# Fitting a nanobody to a PTS IIB subunit

A surface that mixes oily side chains, flexible lysines and exposed backbone asks several things of a binder at once. It must cover the nonpolar groups, accommodate the charges and replace the hydrogen bonds that water supplies. Such a site lies on subunit IIB of the Fusobacterium PTS mannose/fructose/N-acetylgalactosamine transporter, and the binder here is a 126-residue nanobody. All structures and binding effects described here come from computation, not experiment.

Target sequence: MIKFCRIDDKLLHGQIVMAWTRFVGAEHIVVVNDEAAQDQFKKMTLGLAKPAGVGLSVFTVEEAIKKLGAGTKKVIMVVTGNTNDALRLAERISEIKEINYGGIRQKENAQKYGDAVFLDEKDIENSKKILEKGVEINIQQLPTHPIVYLKNLL

Starting nanobody: QVQLQESGGGLVQAGGSLRLSCAASGSTSIINLAGWYRQAPGKEREFVAGITRDGGTKYADSVKGRFTISRDNAKNTVYLQMNSLKPEDTAVYYCAVGGYSADGSLRGFIILNGYWGQGTQVTVSS

The predicted pose of the binder on its target:
Amino acid sequence: MIKFCRIDDKLLHGQIVMAWTRFVGAEHIVVVNDEAAQDQFKKMTLGLAKPAGVGLSVFTVEEAIKKLGAGTKKVIMVVTGNTNDALRLAERISEIKEINYGGIRQKENAQKYGDAVFLDEKDIENSKKILEKGVEINIQQLPTHPIVYLKNLL
Amino acid sequence: QVQLQESGGGLVQAGGSLRLSCAASGSTSIINLAGWYRQAPGKEREFVAGITRDGGTKYADSVKGRFTISRDNAKNTVYLQMNSLKPEDTAVYYCAVGGYSADGSLRGFIILNGYWGQGTQVTVSS
């Protein structure tokens, strides 16, 4: 079952991913990123960054839709790198009810919505489509931080 | 379980060379990928070089042309030849290996595994 779905543009960010894995009780992490899924050395780096005692898989978006759509009894945490891929997952995986915006870096024409969350016009467009699917969006870098809902800031 | 032992670190002047070794022991049949990473003070650990079982290589841009990764499959050992060393190469260097497995409870999932060495200090003086 998908217990948690997060955007982090660093995908597996050390202590942050360890904190979320523990908080969620995740038994397996699925990283969804087309470029990483097709690069052996990027997968190696991700495999080395995962928390101990937790499984890791790296899928393209289309692989994730197929594999996660089949269901599983294990507690799964999904991580993707951007709002576009998050929207693609939300459109096709009905089990996803909420997406955590954990890390989206500063870029040209982006506005700050949280300590580590900067959204440009495309990110906002994608976020509105996610919300229109009935999928909630929270801004929270670490489990101990206050939760802010993006809908209240738009 | 895989154990990794690095050796060959030390102090060297700029322009010098060092050769790092990483000997793997234990369940080494699961190793598909091997590599070197480094961590400078106050920075995150970064990829330096990697090598596949078939001999394919990849290097970080900052070390291309200066560093060469190689492996001896009979000895389960990975090497990093570091030439033309610069002060910015100063870091703890970690050997790492990765492999793939399957889990019957996760039908169709390929599981990624990774193991770190303990690290060896490389210091390049100006």
């Amino acid at each position: 079952m998908i217990k948690f779905c997060r955007i982090d543009d660093k995908l597996l960010h050390g202590q942050i991913v360890m904190a979320w894995t523990r908080f969620v009780g995740a038994e397996h992490i699925v990283v969804v990123n087309d470029e990483a899924a097709q690069d052996q050395f990027k997968k190696m780096t991700l495999g080395l960054a995962k928390p101990a005692g937790v499984g890791l898989s790296v899928f393209t978006v289309e692989e994730a839709i197929k594999k996660l759509g089949a269901g599983t009894k294990k507690v799964i945490m999904v991580v993707t790198g951007n709002t576009n891929d998050a929207l693609r997952l939300a459109e096709r995986i009905s089990e996803i009810k909420e997406i955590n915006y954990g890390g989206i870096r500063q870029k040209e024409n982006a506005q700050k919505y949280g300590d580590a969350v900067f959204l440009d016009e495309k990110d906002i467009e994608n976020s509105k489509k996610i919300l229109e699917k009935g999928v909630e969006i929270n801004i929270q870098q670490l489990p101990t931080h206050p939760i802010v809902y993006l809908k209240n800031l738009l | 379980q895989v154990q990794l032992q690095e050796s060959g670190g030390g102090l060297v002047q700029a322009g010098g060379s060092l050769r790092l070794s990483c000997a793997a022991s234990g369940s080494t049949s699961i190793i598909n990928l091997a590599g070197w990473y480094r961590q400078a003070p106050g920075k995150e650990r970064e990829f330096v070089a990697g090598i596949t079982r078939d001999g394919g290589t990849k290097y970080a841009d900052s070390v291309k042309g200066r560093f060469t990764i190689s492996r001896d499959n009979a000895k389960n050992t990975v090497y990093l030849q570091m030439n033309s060393l610069k002060p910015e190469d100063t870091a703890v260097y970690y050997c790492a290996v990765g492999g793939y497995s399957a889990d019957g409870s996760l039908r169709g999932f390929i599981i990624l595994n990774g193991y770190w060495g303990q690290g060896t200090q490389v210091t390049v003086s100006s």

Residues are numbered sequentially along each chain, without an antibody numbering scheme. The nanobody's CDR1, CDR2 and framework meet a helical stretch of the target bearing F41, M44, T45 and L48. Its CDR3 runs along the target strand containing L56 and S57 and reaches target H28, K67 and K74. Every edit is in the nanobody and is made on the best design so far.

## G108T

G108 in CDR3 forms a backbone hydrogen bond to target K67. With threonine here, the design scores below the starting nanobody. T108 only grazes K67, and binder L106 loses its packing on target T72. A branched side chain probably restricts a backbone shape that glycine adopts easily.

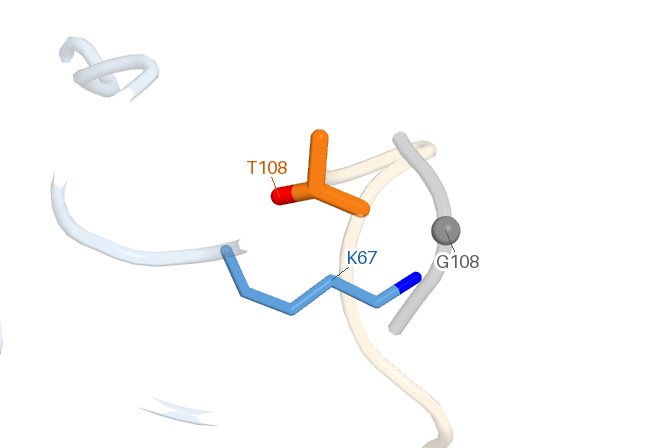
G108T beside target K67, with the old side chain in gray, the new one in orange and the target's residues in blue. Only one of the repeated predictions is pictured each time, with dashes for its possible hydrogen bonds; only those that persist from model to model count as bonds in the text.

## A34G + G50E + A96P

A34 in CDR1 and G50 in CDR2 lightly brush target M44 and F41, respectively, while A96 in CDR3 packs on target L48. The triple edit is predicted to diminish binding greatly. No reliable binding arrangement emerges. A charge beside the target's phenylalanine or a proline that strains the backbone could be responsible, but the edits cannot be separated.

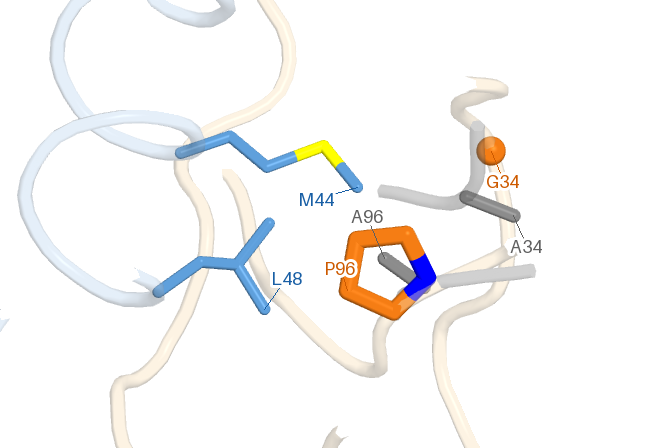
A96P and A34G near target M44 and L48, with the variant laid onto the earlier pose.

## A34L + D103W + S105E

Binder A34 sits at the edge of target M44. In CDR3, D103 forms a salt bridge with target K74, and S105 skims target T72 and K74. This design is far inferior by the score.

L34 gains no real contact. W103 packs on target H28 and K74, and E105 packs on and hydrogen-bonds to T72. However, the salt bridge is gone, along with the binder's L106 contact with K74, G108 bond to K67 and F109 contact with I76. The new contacts may come at the cost of the loop's overall fit.

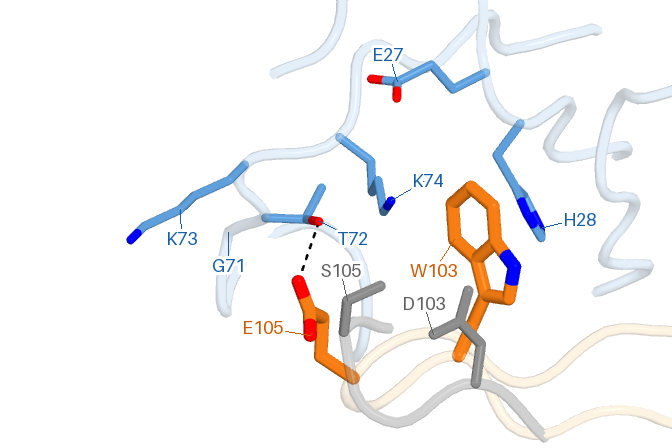
D103W and S105E among target H28, T72 and K74.

## I51F + S105G + G108S

I51 in CDR2 scarcely meets target F41, binder S105 lies loosely by target T72 and K74, and binder G108 bonds through its backbone to target K67. The result is a much poorer predicted binder, which cannot be placed on the target with confidence. Losing G108 may contribute, as with threonine, though either other edit could also matter.

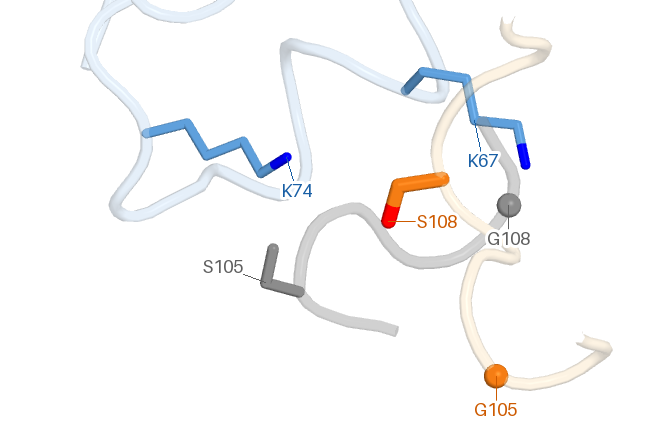
G108S and S105G near target K67 and K74.

## N32I

N32 in CDR1 has no lasting contact with the target. Isoleucine leaves the score about level, so the edit is not kept. I32 finds no steady partner either, and binder Y37 stops packing on target T45. A nonpolar side chain presumably offers little unless it has a surface to cover.

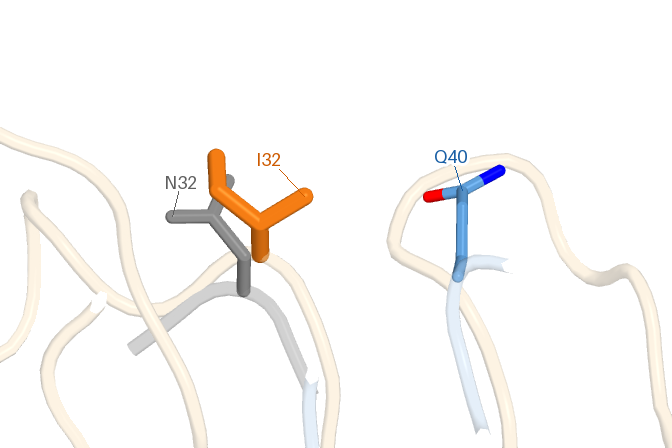
N32I near target Q40.

## A34I

Here the sole edit is at binder A34, which just brushes target M44. The design scores far below the starting nanobody and has no dependable pose. Isoleucine branches right next to the backbone, and this position may lack room for that shape.

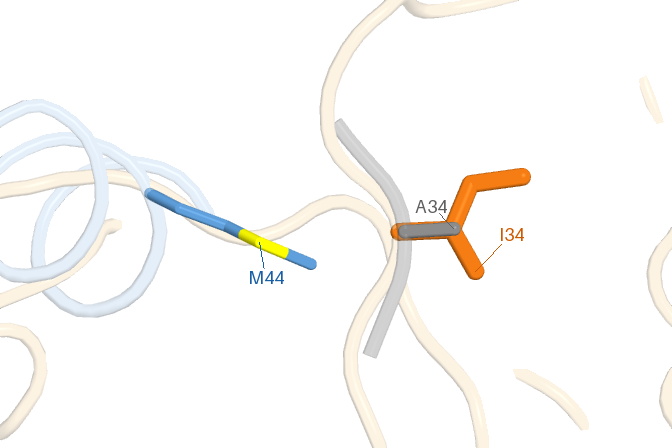
A34I beside target M44, with the variant laid onto the earlier pose.

## D103W

Binder D103, the salt-bridge partner of target K74, now changes alone. The edit is predicted to diminish binding. W103 makes no stable target contact, although binder F109 gains packing on target L68. The likely cost is the loss of a charge pair that anchors this end of CDR3.

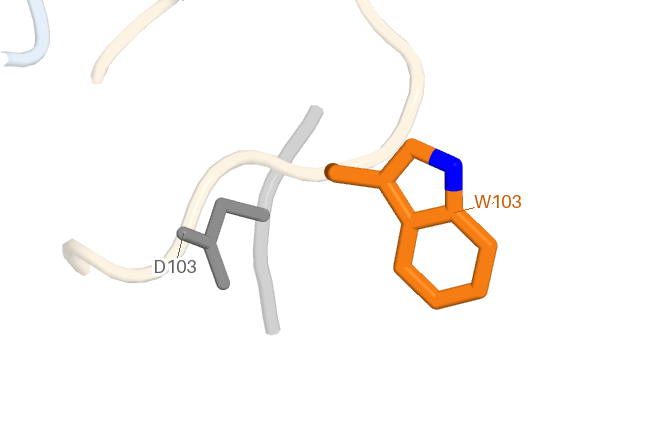
D103W, with the old binder laid onto the new pose and no target residue close enough to draw.

## S105L + F109W + G114H

Binder S105 is marginally in touch with target T72 and K74, as is binder G114 with target G47 and L48. F109 is more deeply engaged, packing on target H28, F59, K67 and I76. By the score, this CDR3 combination is inferior to the starting design.

Yet each new residue makes contacts with the target: L105 packs on K74, H114 packs on M44 and G47, and W109 adds V30 and L68 to the phenylalanine's partners. These contacts do not explain the decline or single out an edit.

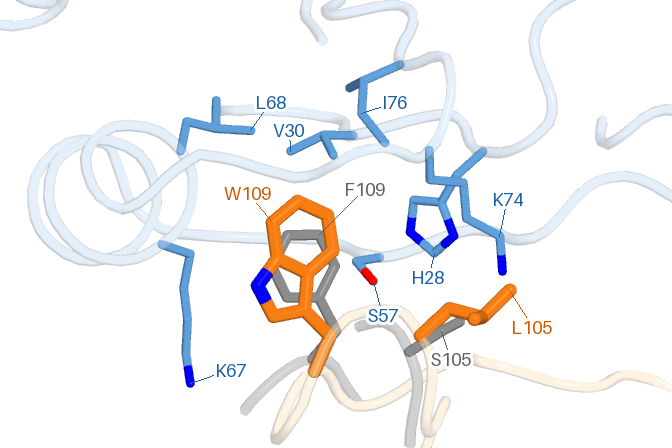
F109W and S105L with target H28, V30, K67, L68, K74 and I76.

## G56L + T57K + G114Q

G56 and T57 in CDR2 lie at the fringe of target F41, and binder G114 at the fringe of target G47 and L48. Together the edits give a far poorer predicted binder.

L56 and K57 of the binder find no firm partner, while Q114 packs on target G47 and bonds to the backbone of target M44. Binder Y37, Y100 and F109 gain contacts, but the binder's A96, L106 and G108 lose theirs with target L48, T72 and K67, respectively. Replacing the glycines may force the loops into a less suitable fit.

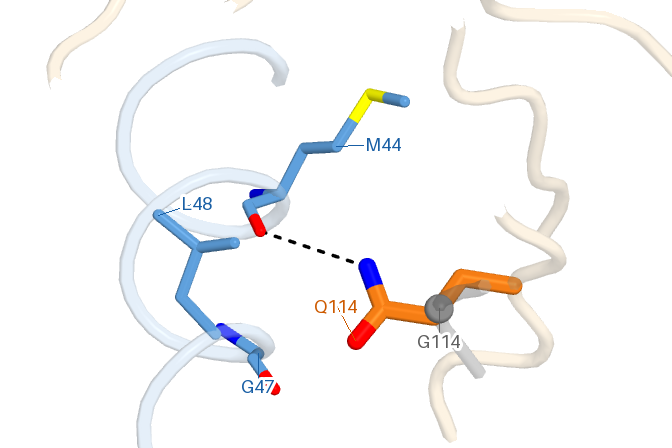
G114Q beside target M44, G47 and L48.

## G50D

Binder G50 makes only glancing contact with target F41. Aspartate is predicted to diminish binding sharply, and no trustworthy pose remains. As with the earlier glutamate, a plausible cause is added bulk and charge in a tight space beside a nonpolar ring.

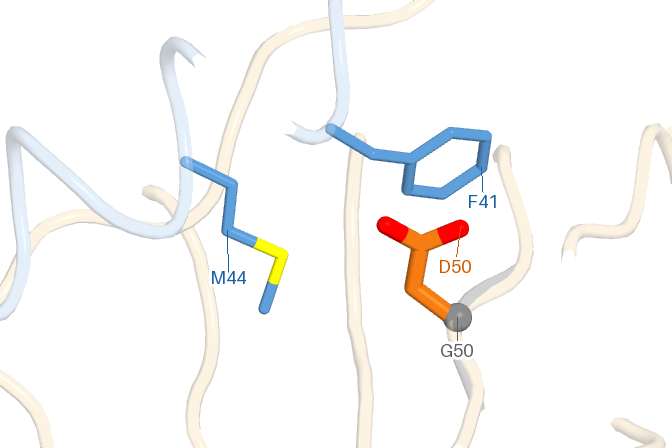
G50D near target F41 and M44, with the variant laid onto the earlier pose.

## A34E

Glutamate replaces binder A34, at the margin of target M44. The design scores about the same as the starting nanobody, and alanine stays. E34 also only brushes M44. Size alone therefore cannot explain the isoleucine result; glutamate, unbranched near the backbone, may be able to bend out of the way.

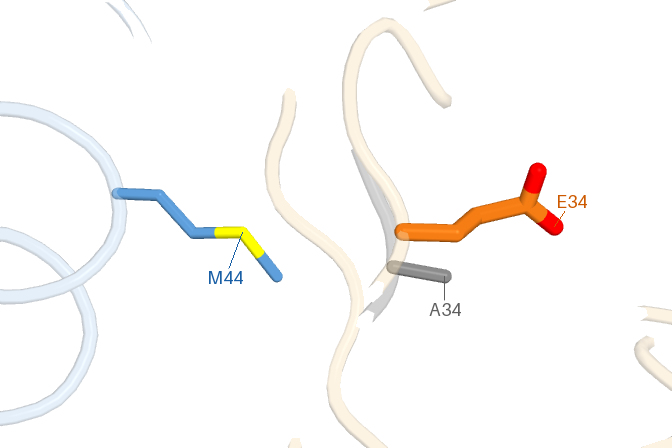
A34E beside target M44.

## F109N

The ring of binder F109 packs on target H28, F59, K67 and I76. With asparagine, the design is a poorer predicted binder. N109 retains only F59. Nearby, binder L106 leaves target K74, and the backbone bonds from binder G108 to target K67 and from binder I110 to target S57 disappear. The ring seems both to cover a nonpolar patch and to hold its neighbours in place.

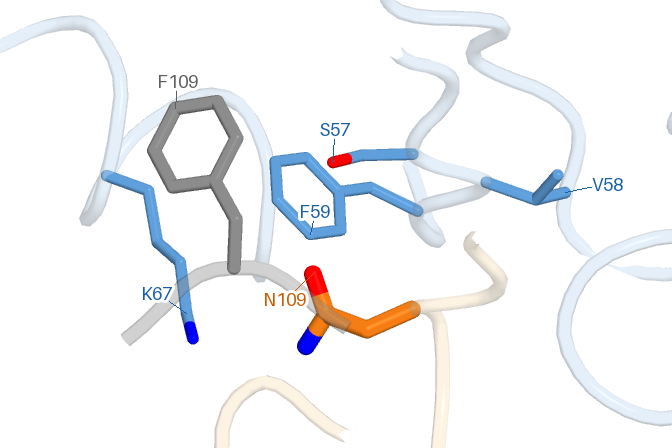
F109N by target S57, F59 and K67, with the old binder laid onto the new pose.

## L33V

L33 in CDR1 packs on target Q40, F41 and M44. Valine scores above the starting design, and this becomes the best design so far. V33 keeps F41 and M44, while binder T52 picks up Q40. A shorter nonpolar side chain may let CDR1 and CDR2 settle more comfortably against the helix.

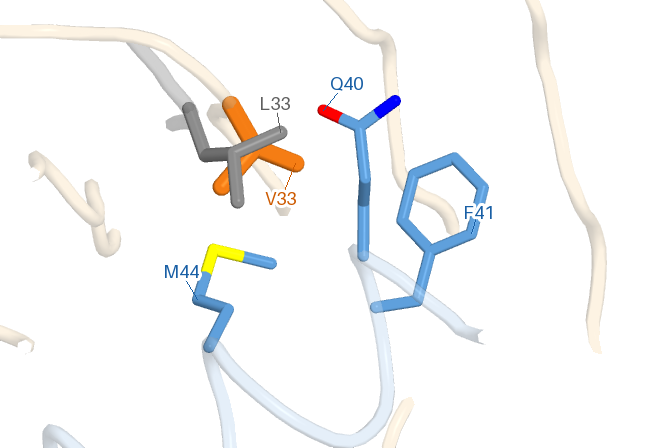
L33V against target Q40, F41 and M44.

## G50L + V97R + G114N

These binder positions all have faint target contacts: G50 with F41, V97 in CDR3 with M44 and L48, and G114 with G47 and L48. The design scores far below the L33V design.

L50 packs on target F41 and M44, but R97 only skims M44, N114 has no steady partner, and the nanobody shifts. Binder V33 loses target F41, and binder Y37 loses both its packing on target M44 and its bond to target T45. Even an uncharged side chain at position 50 may wedge the surfaces apart, although the other edits cloud that inference.

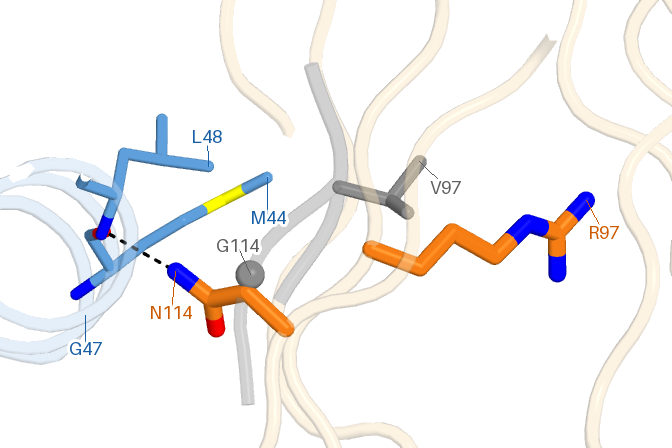
G114N and V97R near target M44, G47 and L48.

## N32I + I110L + I111V

In the best design so far, binder N32 grazes target Q40. In CDR3, I110 forms a backbone hydrogen bond to target S57, and I111 packs on target H28. The combination is predicted to boost binding, and all three edits are carried forward with L33V.

Binder I32 and V33 now pack on target Q40. L110 preserves the S57 bond, while V111 sits only lightly against the target. Binder G114 gains a backbone-to-backbone bond with target G47, though binder K58 loses its salt bridge to target D39. N32I alone was neutral in the starting nanobody, so a reseating of CDR3 may be what helps, but no edit can be credited individually.

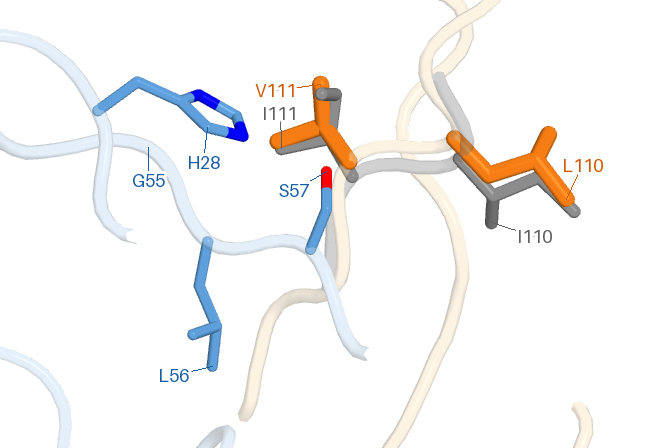
I111V and I110L along target H28, G55, L56 and S57.

## L106I + F109N + G114L

Binder L106 packs on target H28 and K74, and binder F109 on target V30, F59, K67, L68 and I76. Binder G114 holds the backbone bond to target G47. Changing all three is far inferior by the score to the best design so far, and leaves no credible pose. F109N was already unfavorable alone, and altering two more CDR3 anchors probably compounds the loss.

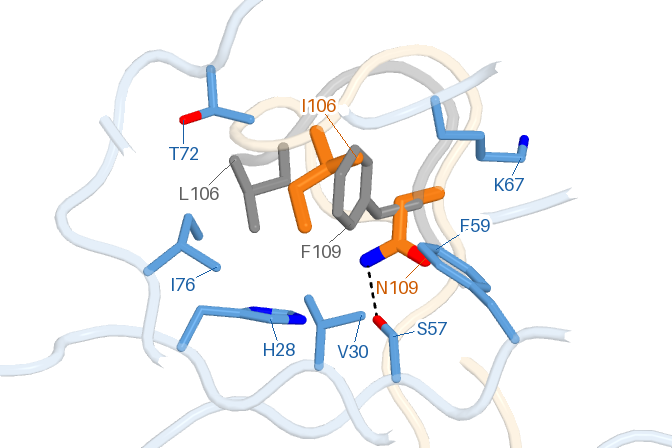
F109N and L106I near target H28, V30, F59, K67, T72 and I76.

## F109W

Binder F109, resting on target V30, F59, K67, L68 and I76, becomes tryptophan with no accompanying edit. This is a better predicted binder than the best design so far, and takes its place. W109 keeps those partners and adds target H28, suggesting that the larger ring covers the patch more fully. Its earlier showing with S105L and G114H may reflect those edits or the different background.

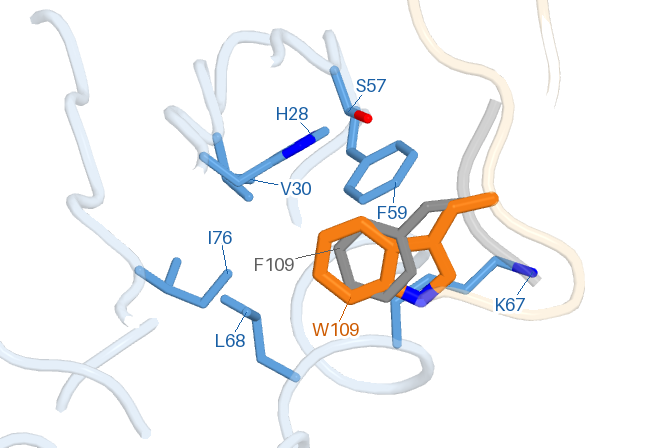
F109W among target H28, V30, F59, K67, L68 and I76.

## I51T + V97L + G98N

Binder I51 is barely in reach of target F41. In CDR3, V97 skims target M44 and L48, and G98 skims M44. The design scores far below the F109W design.

T51 and L97 remain peripheral, while N98 packs on M44 and bonds to its backbone. Meanwhile, binder Y37 loses its bond to target T45, binder L112 its packing on target L56, and binder G114 its bond to target G47. Added bulk at the base of CDR3 may displace these established contacts.

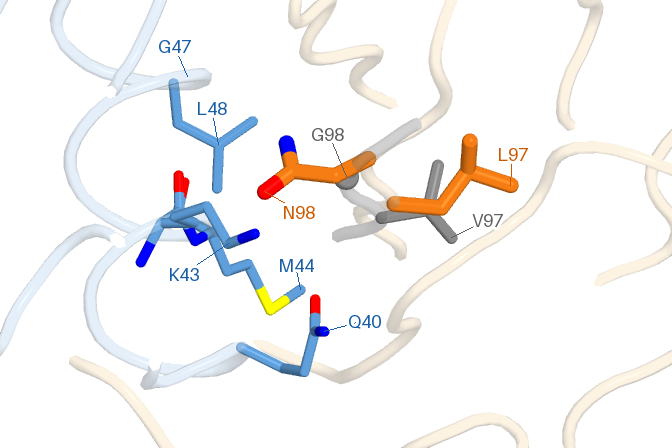
G98N and V97L near target K43, M44, G47 and L48.

## What this target asks of a binder

The best design overall carries N32I + L33V + F109W + I110L + I111V. It scores far above the starting nanobody, and its interface is predicted with confidence.

Final nanobody: QVQLQESGGGLVQAGGSLRLSCAASGSTSIIIVAGWYRQAPGKEREFVAGITRDGGTKYADSVKGRFTISRDNAKNTVYLQMNSLKPEDTAVYYCAVGGYSADGSLRGWLVLNGYWGQGTQVTVSS

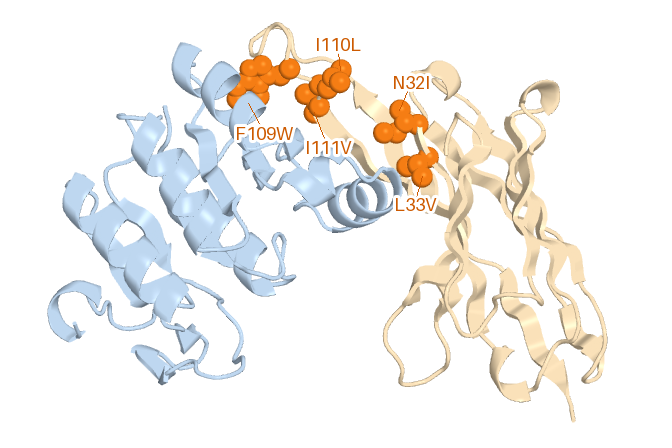
The final complex, with the target in pale blue, the binder in pale orange and the side chains that differ from the start as orange spheres.

On the target's helical face, the predictions favor compact packing. Valine at binder position 33, together with binder T52 and K58, covers target F41. Binder Y37, A96 and W116 meet target L48, and Y37 also hydrogen-bonds to target T45.

In CDR3, they favor a large aromatic residue at position 109, with tryptophan spanning target H28, V30, F59, K67, L68 and I76. Target K74 suits an aspartate at binder position 103, with L106 packing alongside. The backbone matters too: binder G108, L110, L112 and G114 bond to target K67, S57, L56 and G47, respectively.

The predictions argue against a small polar residue at binder position 109, trading away D103, isoleucine at 34, and replacing G50 or G108. Every design that replaces binder G114 also scores lower, though always with other edits present. On this site, a new contact appears worthwhile only when the surrounding packing and backbone bonds largely survive it.